Scientist: The target is a ferritin/DPS domain-containing protein from Planctomycetia: MSISTSDILNHISAIHTYSLAAYLRWTAPYFAPEQQEERETLDVIIADQERTVDKIGAMIIDMREVVIGGEFPLDYTSYHDLGFDYLLGKLIENETEIIEKVTKCVNALPEDSEFRAVAEEVLGNDKAHLEMLQELQDGAATA

The starting antibody Fv, numbered sequentially along each chain, is: VH: QVQLVQSGAEVKKPGASVKVSCKASGYTSSVKTINWVRQAPGQGLEWMGLIKPKSGETNYAQKLQGRVTMTTDTSTSTAYMELRSLRSDDTAVYYCARLVFFFSSAYWGQGTLVTVSS VL: DIQMTQSPSSLSASVGDRVTITCKASQNINYRLGWYQQKPGKAPKRLIYSASRLDSGVPSRFSGSGSGTEFTLTISNLQPEDFATYYCQQNYDGTITFGQGTKLEIK

Colleague: All structures and binding outcomes here are computed predictions, not measurements.

Scientist: Take P to F at VH position 53 and R to Y at VL position 53. The proline grazes target D138; the arginine forms a salt bridge with D48, near R51. Is predicted affinity enhanced over the starting baseline?

Colleague: No, greatly diminished, and the model finds no reliable pose. Losing the salt bridge may matter, but the mutations come together.

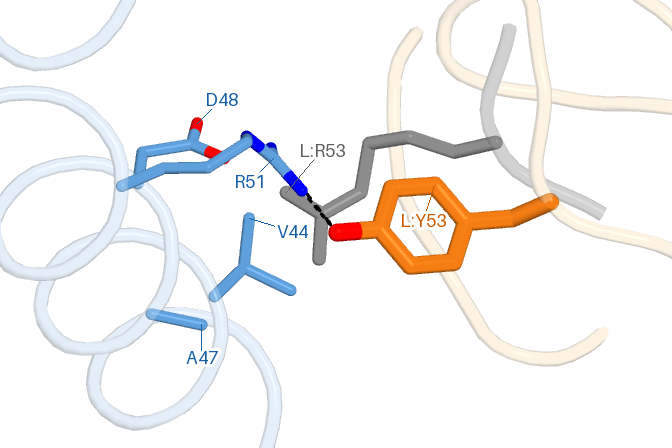
R to Y at VL position 53 near target D48 and R51, with old side chains gray, new ones orange and target residues blue. Each close-up shows one of several predicted models, with close polar atoms joined by dashes; the text counts only contacts that most of the models share.

Scientist: Try P to F at VH position 53 again, with V to R at VH position 100, where valine rests against target E135. Stronger or weaker?

Colleague: Neither; it is predicted to bind equivalently. F53 makes no lasting contact, while R100 still touches E135 and pairs with target E37. The pose shifts and VH K32 loses its own E37 bridge, so gains and losses may cancel.

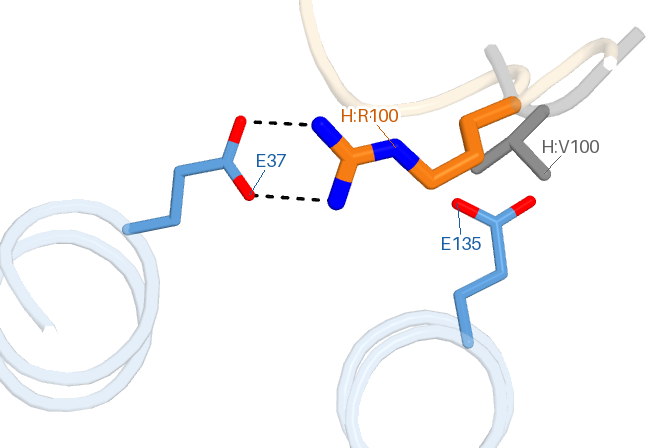
V to R at VH position 100 near target E37 and E135, with the old binder overlaid on the new pose.

Scientist: What about F to I at VH position 101 and D to Q at VL position 55? Neither original residue steadily touches the target.

Colleague: Complex formation is predicted to be favoured, and both join the baseline. The new residues make no steady contact either, but VH S29 and V31 gain backbone hydrogen bonds to target T142 and A140. The effect is presumably indirect.

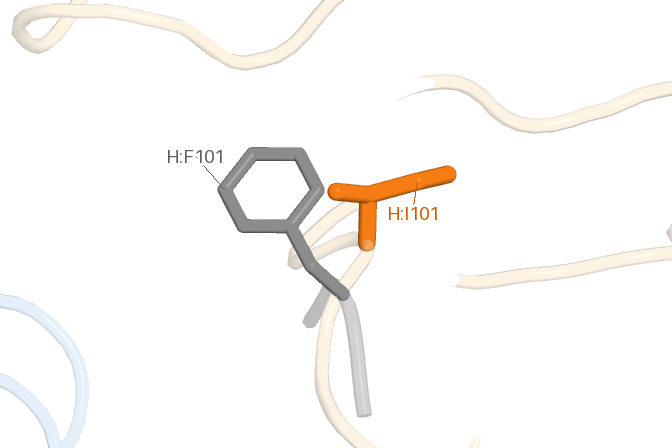
F to I at VH position 101, with no target residue close enough to draw.

Scientist: Next, V to W at VH position 31, F to I at VH position 102 and Y to L at VL position 31. The valine's backbone bonds to target A140, the phenylalanine packs against E131, M132 and E135, and the tyrosine brushes E121 and N125. Is binding lower or higher?

Colleague: Lower, the model predicts. W31 keeps the backbone bond, I102 retains only M132, and L31 has no steady partner. Reduced packing may contribute.

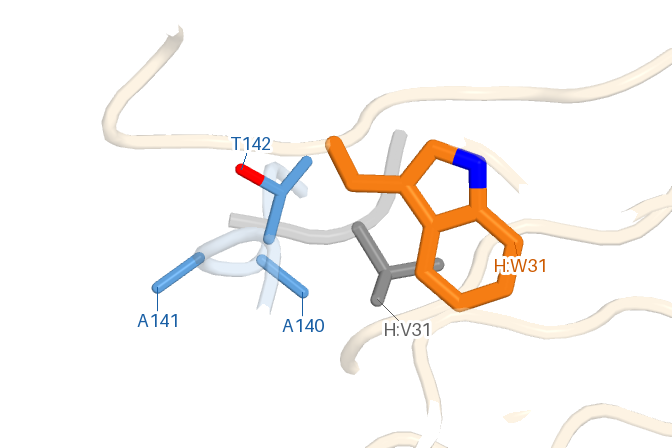
V to W at VH position 31 beside target A140, A141 and T142.

Scientist: Consider S to E at VH position 29, F to I at VH position 103 and N to Y at VL position 30. The serine hydrogen-bonds to target T142, the phenylalanine contacts E37, E135 and L136, and the asparagine bonds to N125. Is this variant the better binder?

Colleague: Yes, predicted better, so all three carry forward. E29 only skims target E34, I103 sits against E37, E40 and T41, and Y30 lies on G124. Glycine leaves room for a ring to approach the helix, so better packing may outweigh the lost hydrogen bonds.

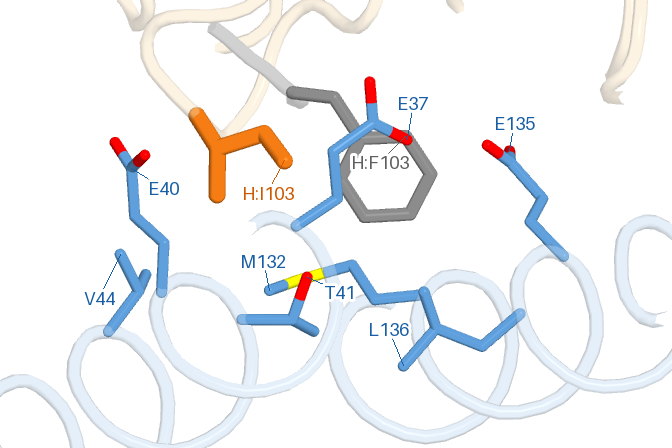
F to I at VH position 103 among target E37, E40, T41, E135 and L136.

Scientist: Now F to T at VH position 102, which touches target T41, M132 and E135, and Y to F at VL position 30, over G124. Is affinity enhanced?

Colleague: No, it is predicted to diminish. F30 keeps G124 and adds E121, but T102 reaches only M132, and VH I103 loses T41. Threonine may be too small to replace the ring.

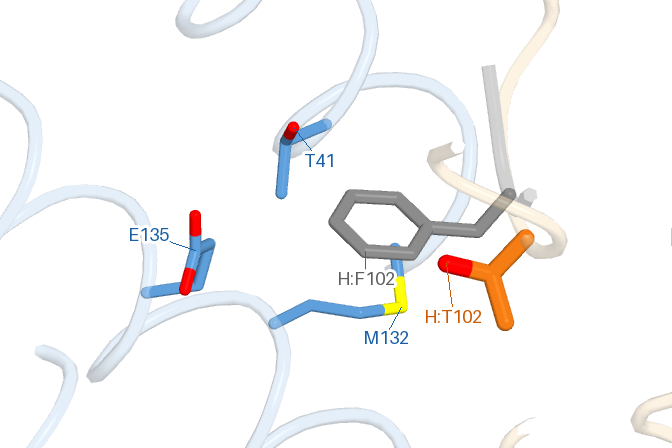
F to T at VH position 102 near target T41, M132 and E135.

Scientist: In VH, try E to S at position 29, which skims target E34, and I to L at position 103, against E37, E40 and T41. Stronger or weaker?

Colleague: A weaker predicted binder. S29 has no steady contact, and L103 keeps all three partners. Isoleucine's branching might fit better, but the contacts offer no clear explanation.

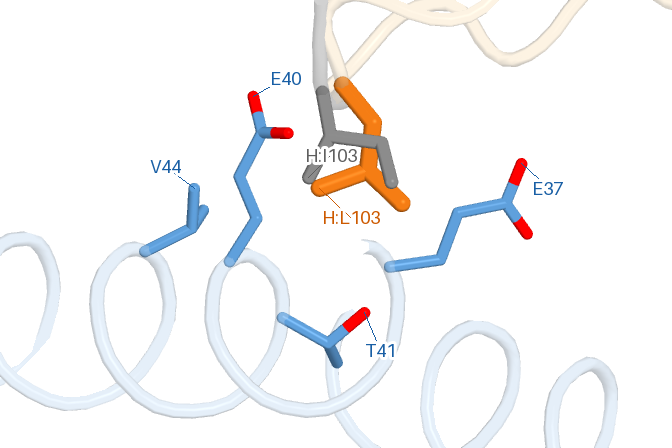
I to L at VH position 103 near target E37, E40 and T41.

Scientist: How do I to H at VH position 103 and Y to N at VL position 30 affect complex formation? They replace that same isoleucine and the ring on target G124.

Colleague: It is predicted to be disfavoured. H103 keeps E37 and E40 but loses T41, while N30 bonds to the G124 backbone and touches N125. Polar side chains may substitute poorly for the earlier packing.

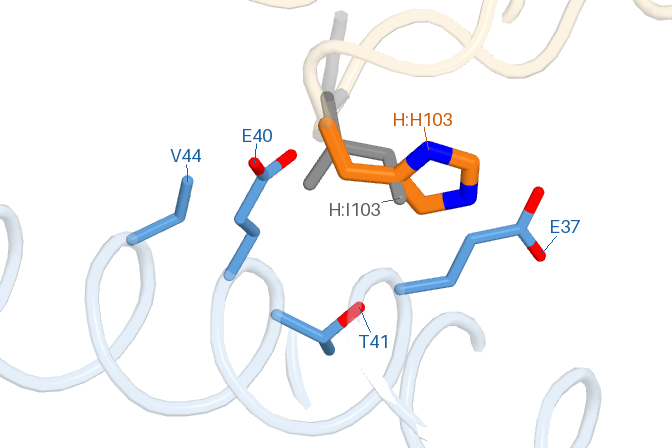
I to H at VH position 103 near target E37, E40 and T41.

Scientist: Take S to L at VH position 104 and D to R at VL position 93. The serine hydrogen-bonds to target E40 through backbone and side chain; the aspartate has no steady partner. Lower or higher?

Colleague: Predicted binding is far lower, with no dependable pose. Leucine lacks serine's hydroxyl and may crowd E40, though the VL charge reversal could also matter.

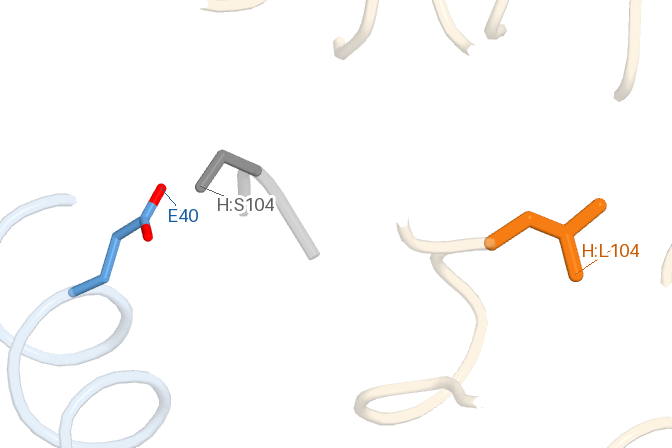
S to L at VH position 104 near target E40, with the variant overlaid on the baseline pose.

Scientist: In VH, consider K to Q at position 54, against target D138, and S to R at position 104, bonded to E40. Is this the better binder?

Colleague: No, predicted far worse. Yet Q54 keeps D138 and bonds to the A140 backbone, and R104 forms a salt bridge with E40. Both bulky replacements at 104 accompany large drops, suggesting that small size matters, although neither is isolated.

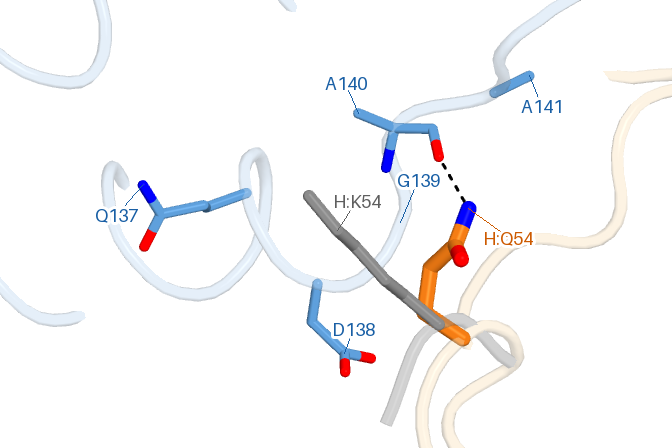
K to Q at VH position 54 beside target Q137, D138 and A140.

Scientist: Still in VH, try S to T at position 30, which has no steady contact, and F to L at position 102, against target T41, M132 and E135. Is affinity enhanced?

Colleague: No, predicted comparable. T30 stays unengaged and L102 keeps only M132, while VH I103 gains target V44. The smaller variants at 102 all keep just M132, so that loss alone cannot explain their differing outcomes.

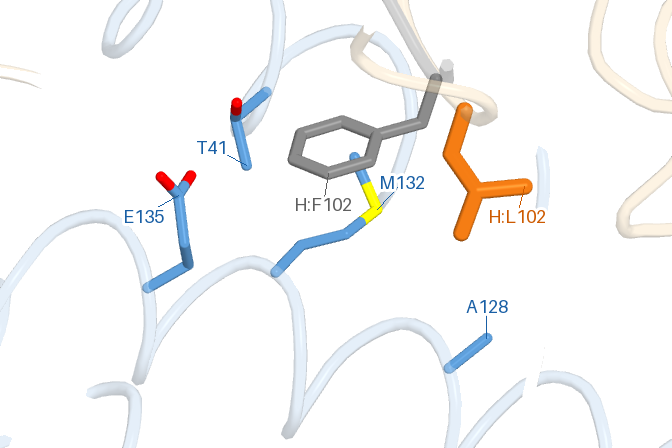
F to L at VH position 102 near target T41, M132 and E135.

Scientist: Next, R to Y at VH position 98, Y to D at VH position 107 and R to Y at VL position 32. The arginines pair with target E37 and E131 respectively, and the tyrosine grazes E37. Stronger or weaker?

Colleague: Much weaker in the prediction, with no trustworthy pose. Removing two salt bridges and adding negative charge near E37 probably suits this acidic surface badly.

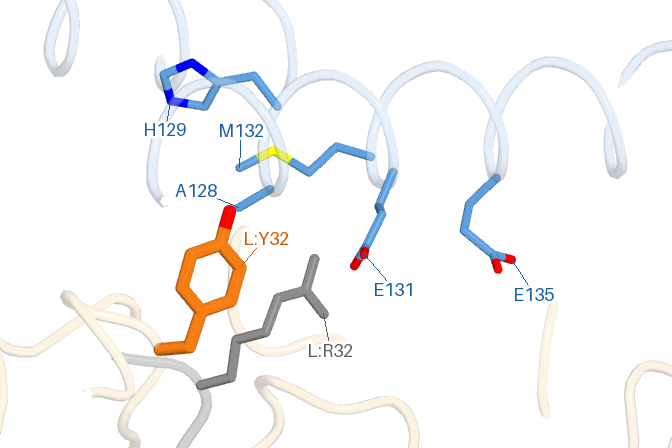
R to Y at VL position 32 near target A128, E131 and M132.

Scientist: What follows from Y to R at VH position 27, against target P33 and E34, and S to G at VH position 105, hydrogen-bonded to E37?

Colleague: Complex formation is predicted to be strongly disfavoured. R27 only brushes E34, and G105 hardly reaches E37 and E40. Losing both the ring's packing and the hydroxyl's bond is a plausible cause.

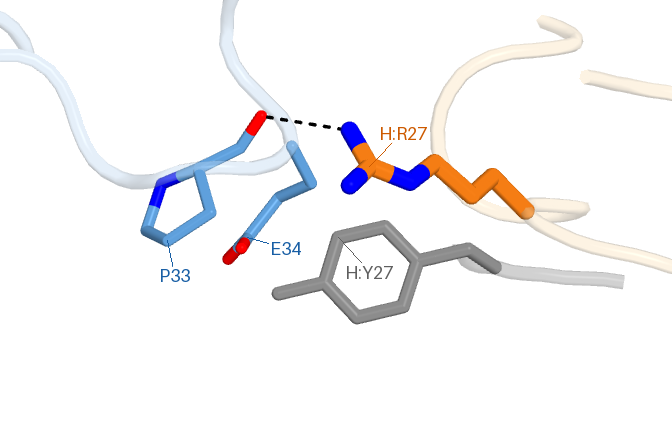
Y to R at VH position 27 beside target P33 and E34.

Scientist: Now S to Y at VH position 105, again bonded to target E37, and Y to R at VL framework position 49, which grazes E40. Lower or higher?

Colleague: Lower predicted binding. Y105 leans on Q36 and E37 without the hydrogen bond, and R49 merely skims E40 and V44. Serine's short reach may place its hydroxyl best.

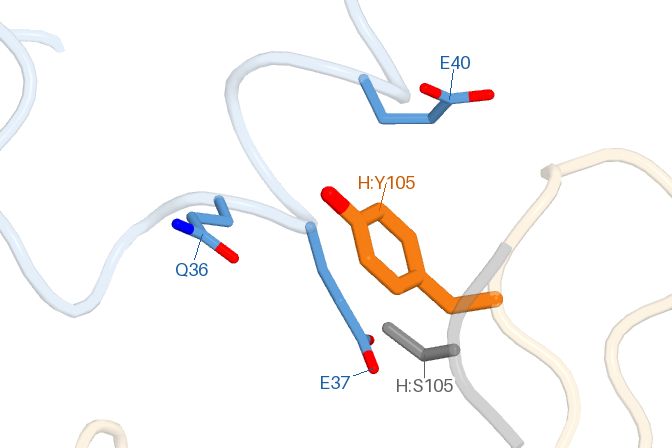
S to Y at VH position 105 near target Q36, E37 and E40.

Scientist: In VL, take R to I at position 32, which bridges to target E131, and Y to R at position 92, which has no steady contact. Is this the better binder?

Colleague: Yes, predicted better, and both enter the baseline. I32 packs against target A128, and R92 takes over the E131 bridge. The pose shifts, with VH K52 and S55 gaining hydrogen bonds to Q137 and D138. Relocating the charge seems to preserve the pairing while adding nonpolar contact.

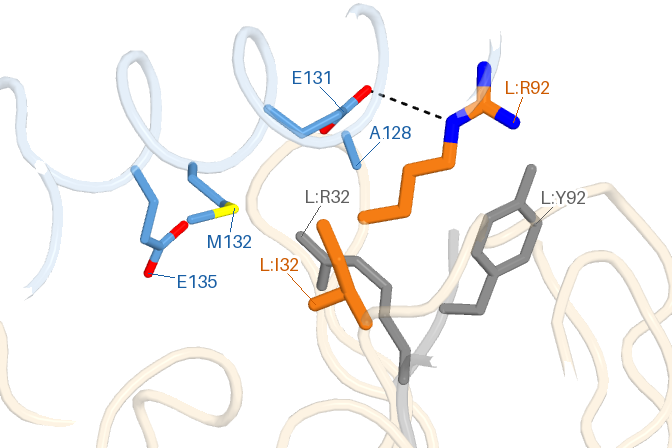
R to I at VL position 32 and Y to R at VL position 92 near target A128 and E131.

Scientist: Try I to T at VH position 103, against target E37, E40 and T41, and Y to F at VL position 30, over G124, K127 and A128. Is affinity enhanced?

Colleague: No, diminished in the model. T103 loses E37, while F30 keeps all its partners. Threonine's smaller nonpolar surface may be responsible, though the missing tyrosine hydroxyl could contribute.

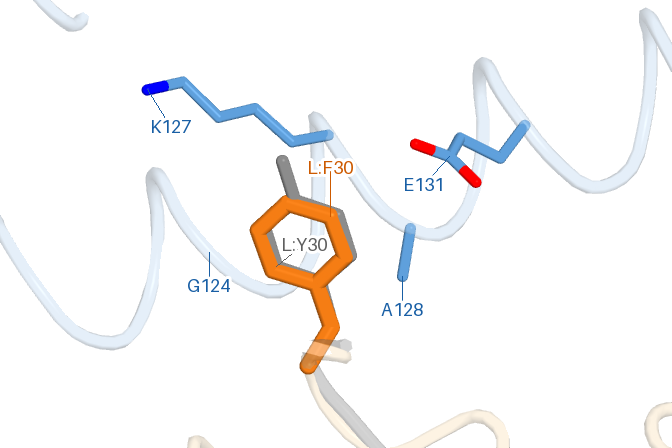
Y to F at VL position 30 near target G124, K127 and A128.

Scientist: Which design is best overall?

Colleague: The baseline carrying VH E29, I101 and I103 with VL Y30, I32, Q55 and R92. It is predicted to bind far better than the start, with moderate confidence in its interface: VH: QVQLVQSGAEVKKPGASVKVSCKASGYTESVKTINWVRQAPGQGLEWMGLIKPKSGETNYAQKLQGRVTMTTDTSTSTAYMELRSLRSDDTAVYYCARLVIFISSAYWGQGTLVTVSS VL: DIQMTQSPSSLSASVGDRVTITCKASQNIYYILGWYQQKPGKAPKRLIYSASRLQSGVPSRFSGSGSGTEFTLTISNLQPEDFATYYCQQNRDGTITFGQGTKLEIK

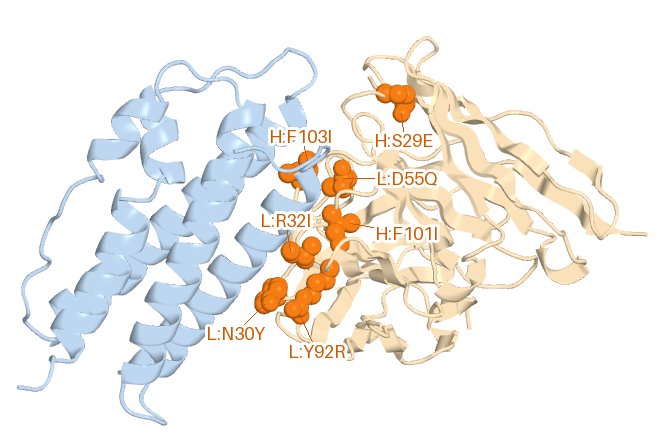
The final complex, with target pale blue, binder pale orange and mutated side chains as orange spheres.

Scientist: What does this target want from a binder?

Colleague: The predictions favour well-placed positive charges: VH K32 at target E38, VH R98 at E37 and VL R92 at E131. They favour small serines at VH 104 and 105 for E40 and E37, with VH K52, K54 and S55 gathered around D138. For packing, they favour phenylalanine or perhaps leucine at VH 102 on M132, isoleucine at VH 103 on T41, and VL Y30 and I32 around G124 and A128.

They argue against bulk at VH 104, polar replacements at VH 103, losing VH Y27, and removing salt bridges without replacing them. Because every variant combines mutations, each single-position preference remains an inference.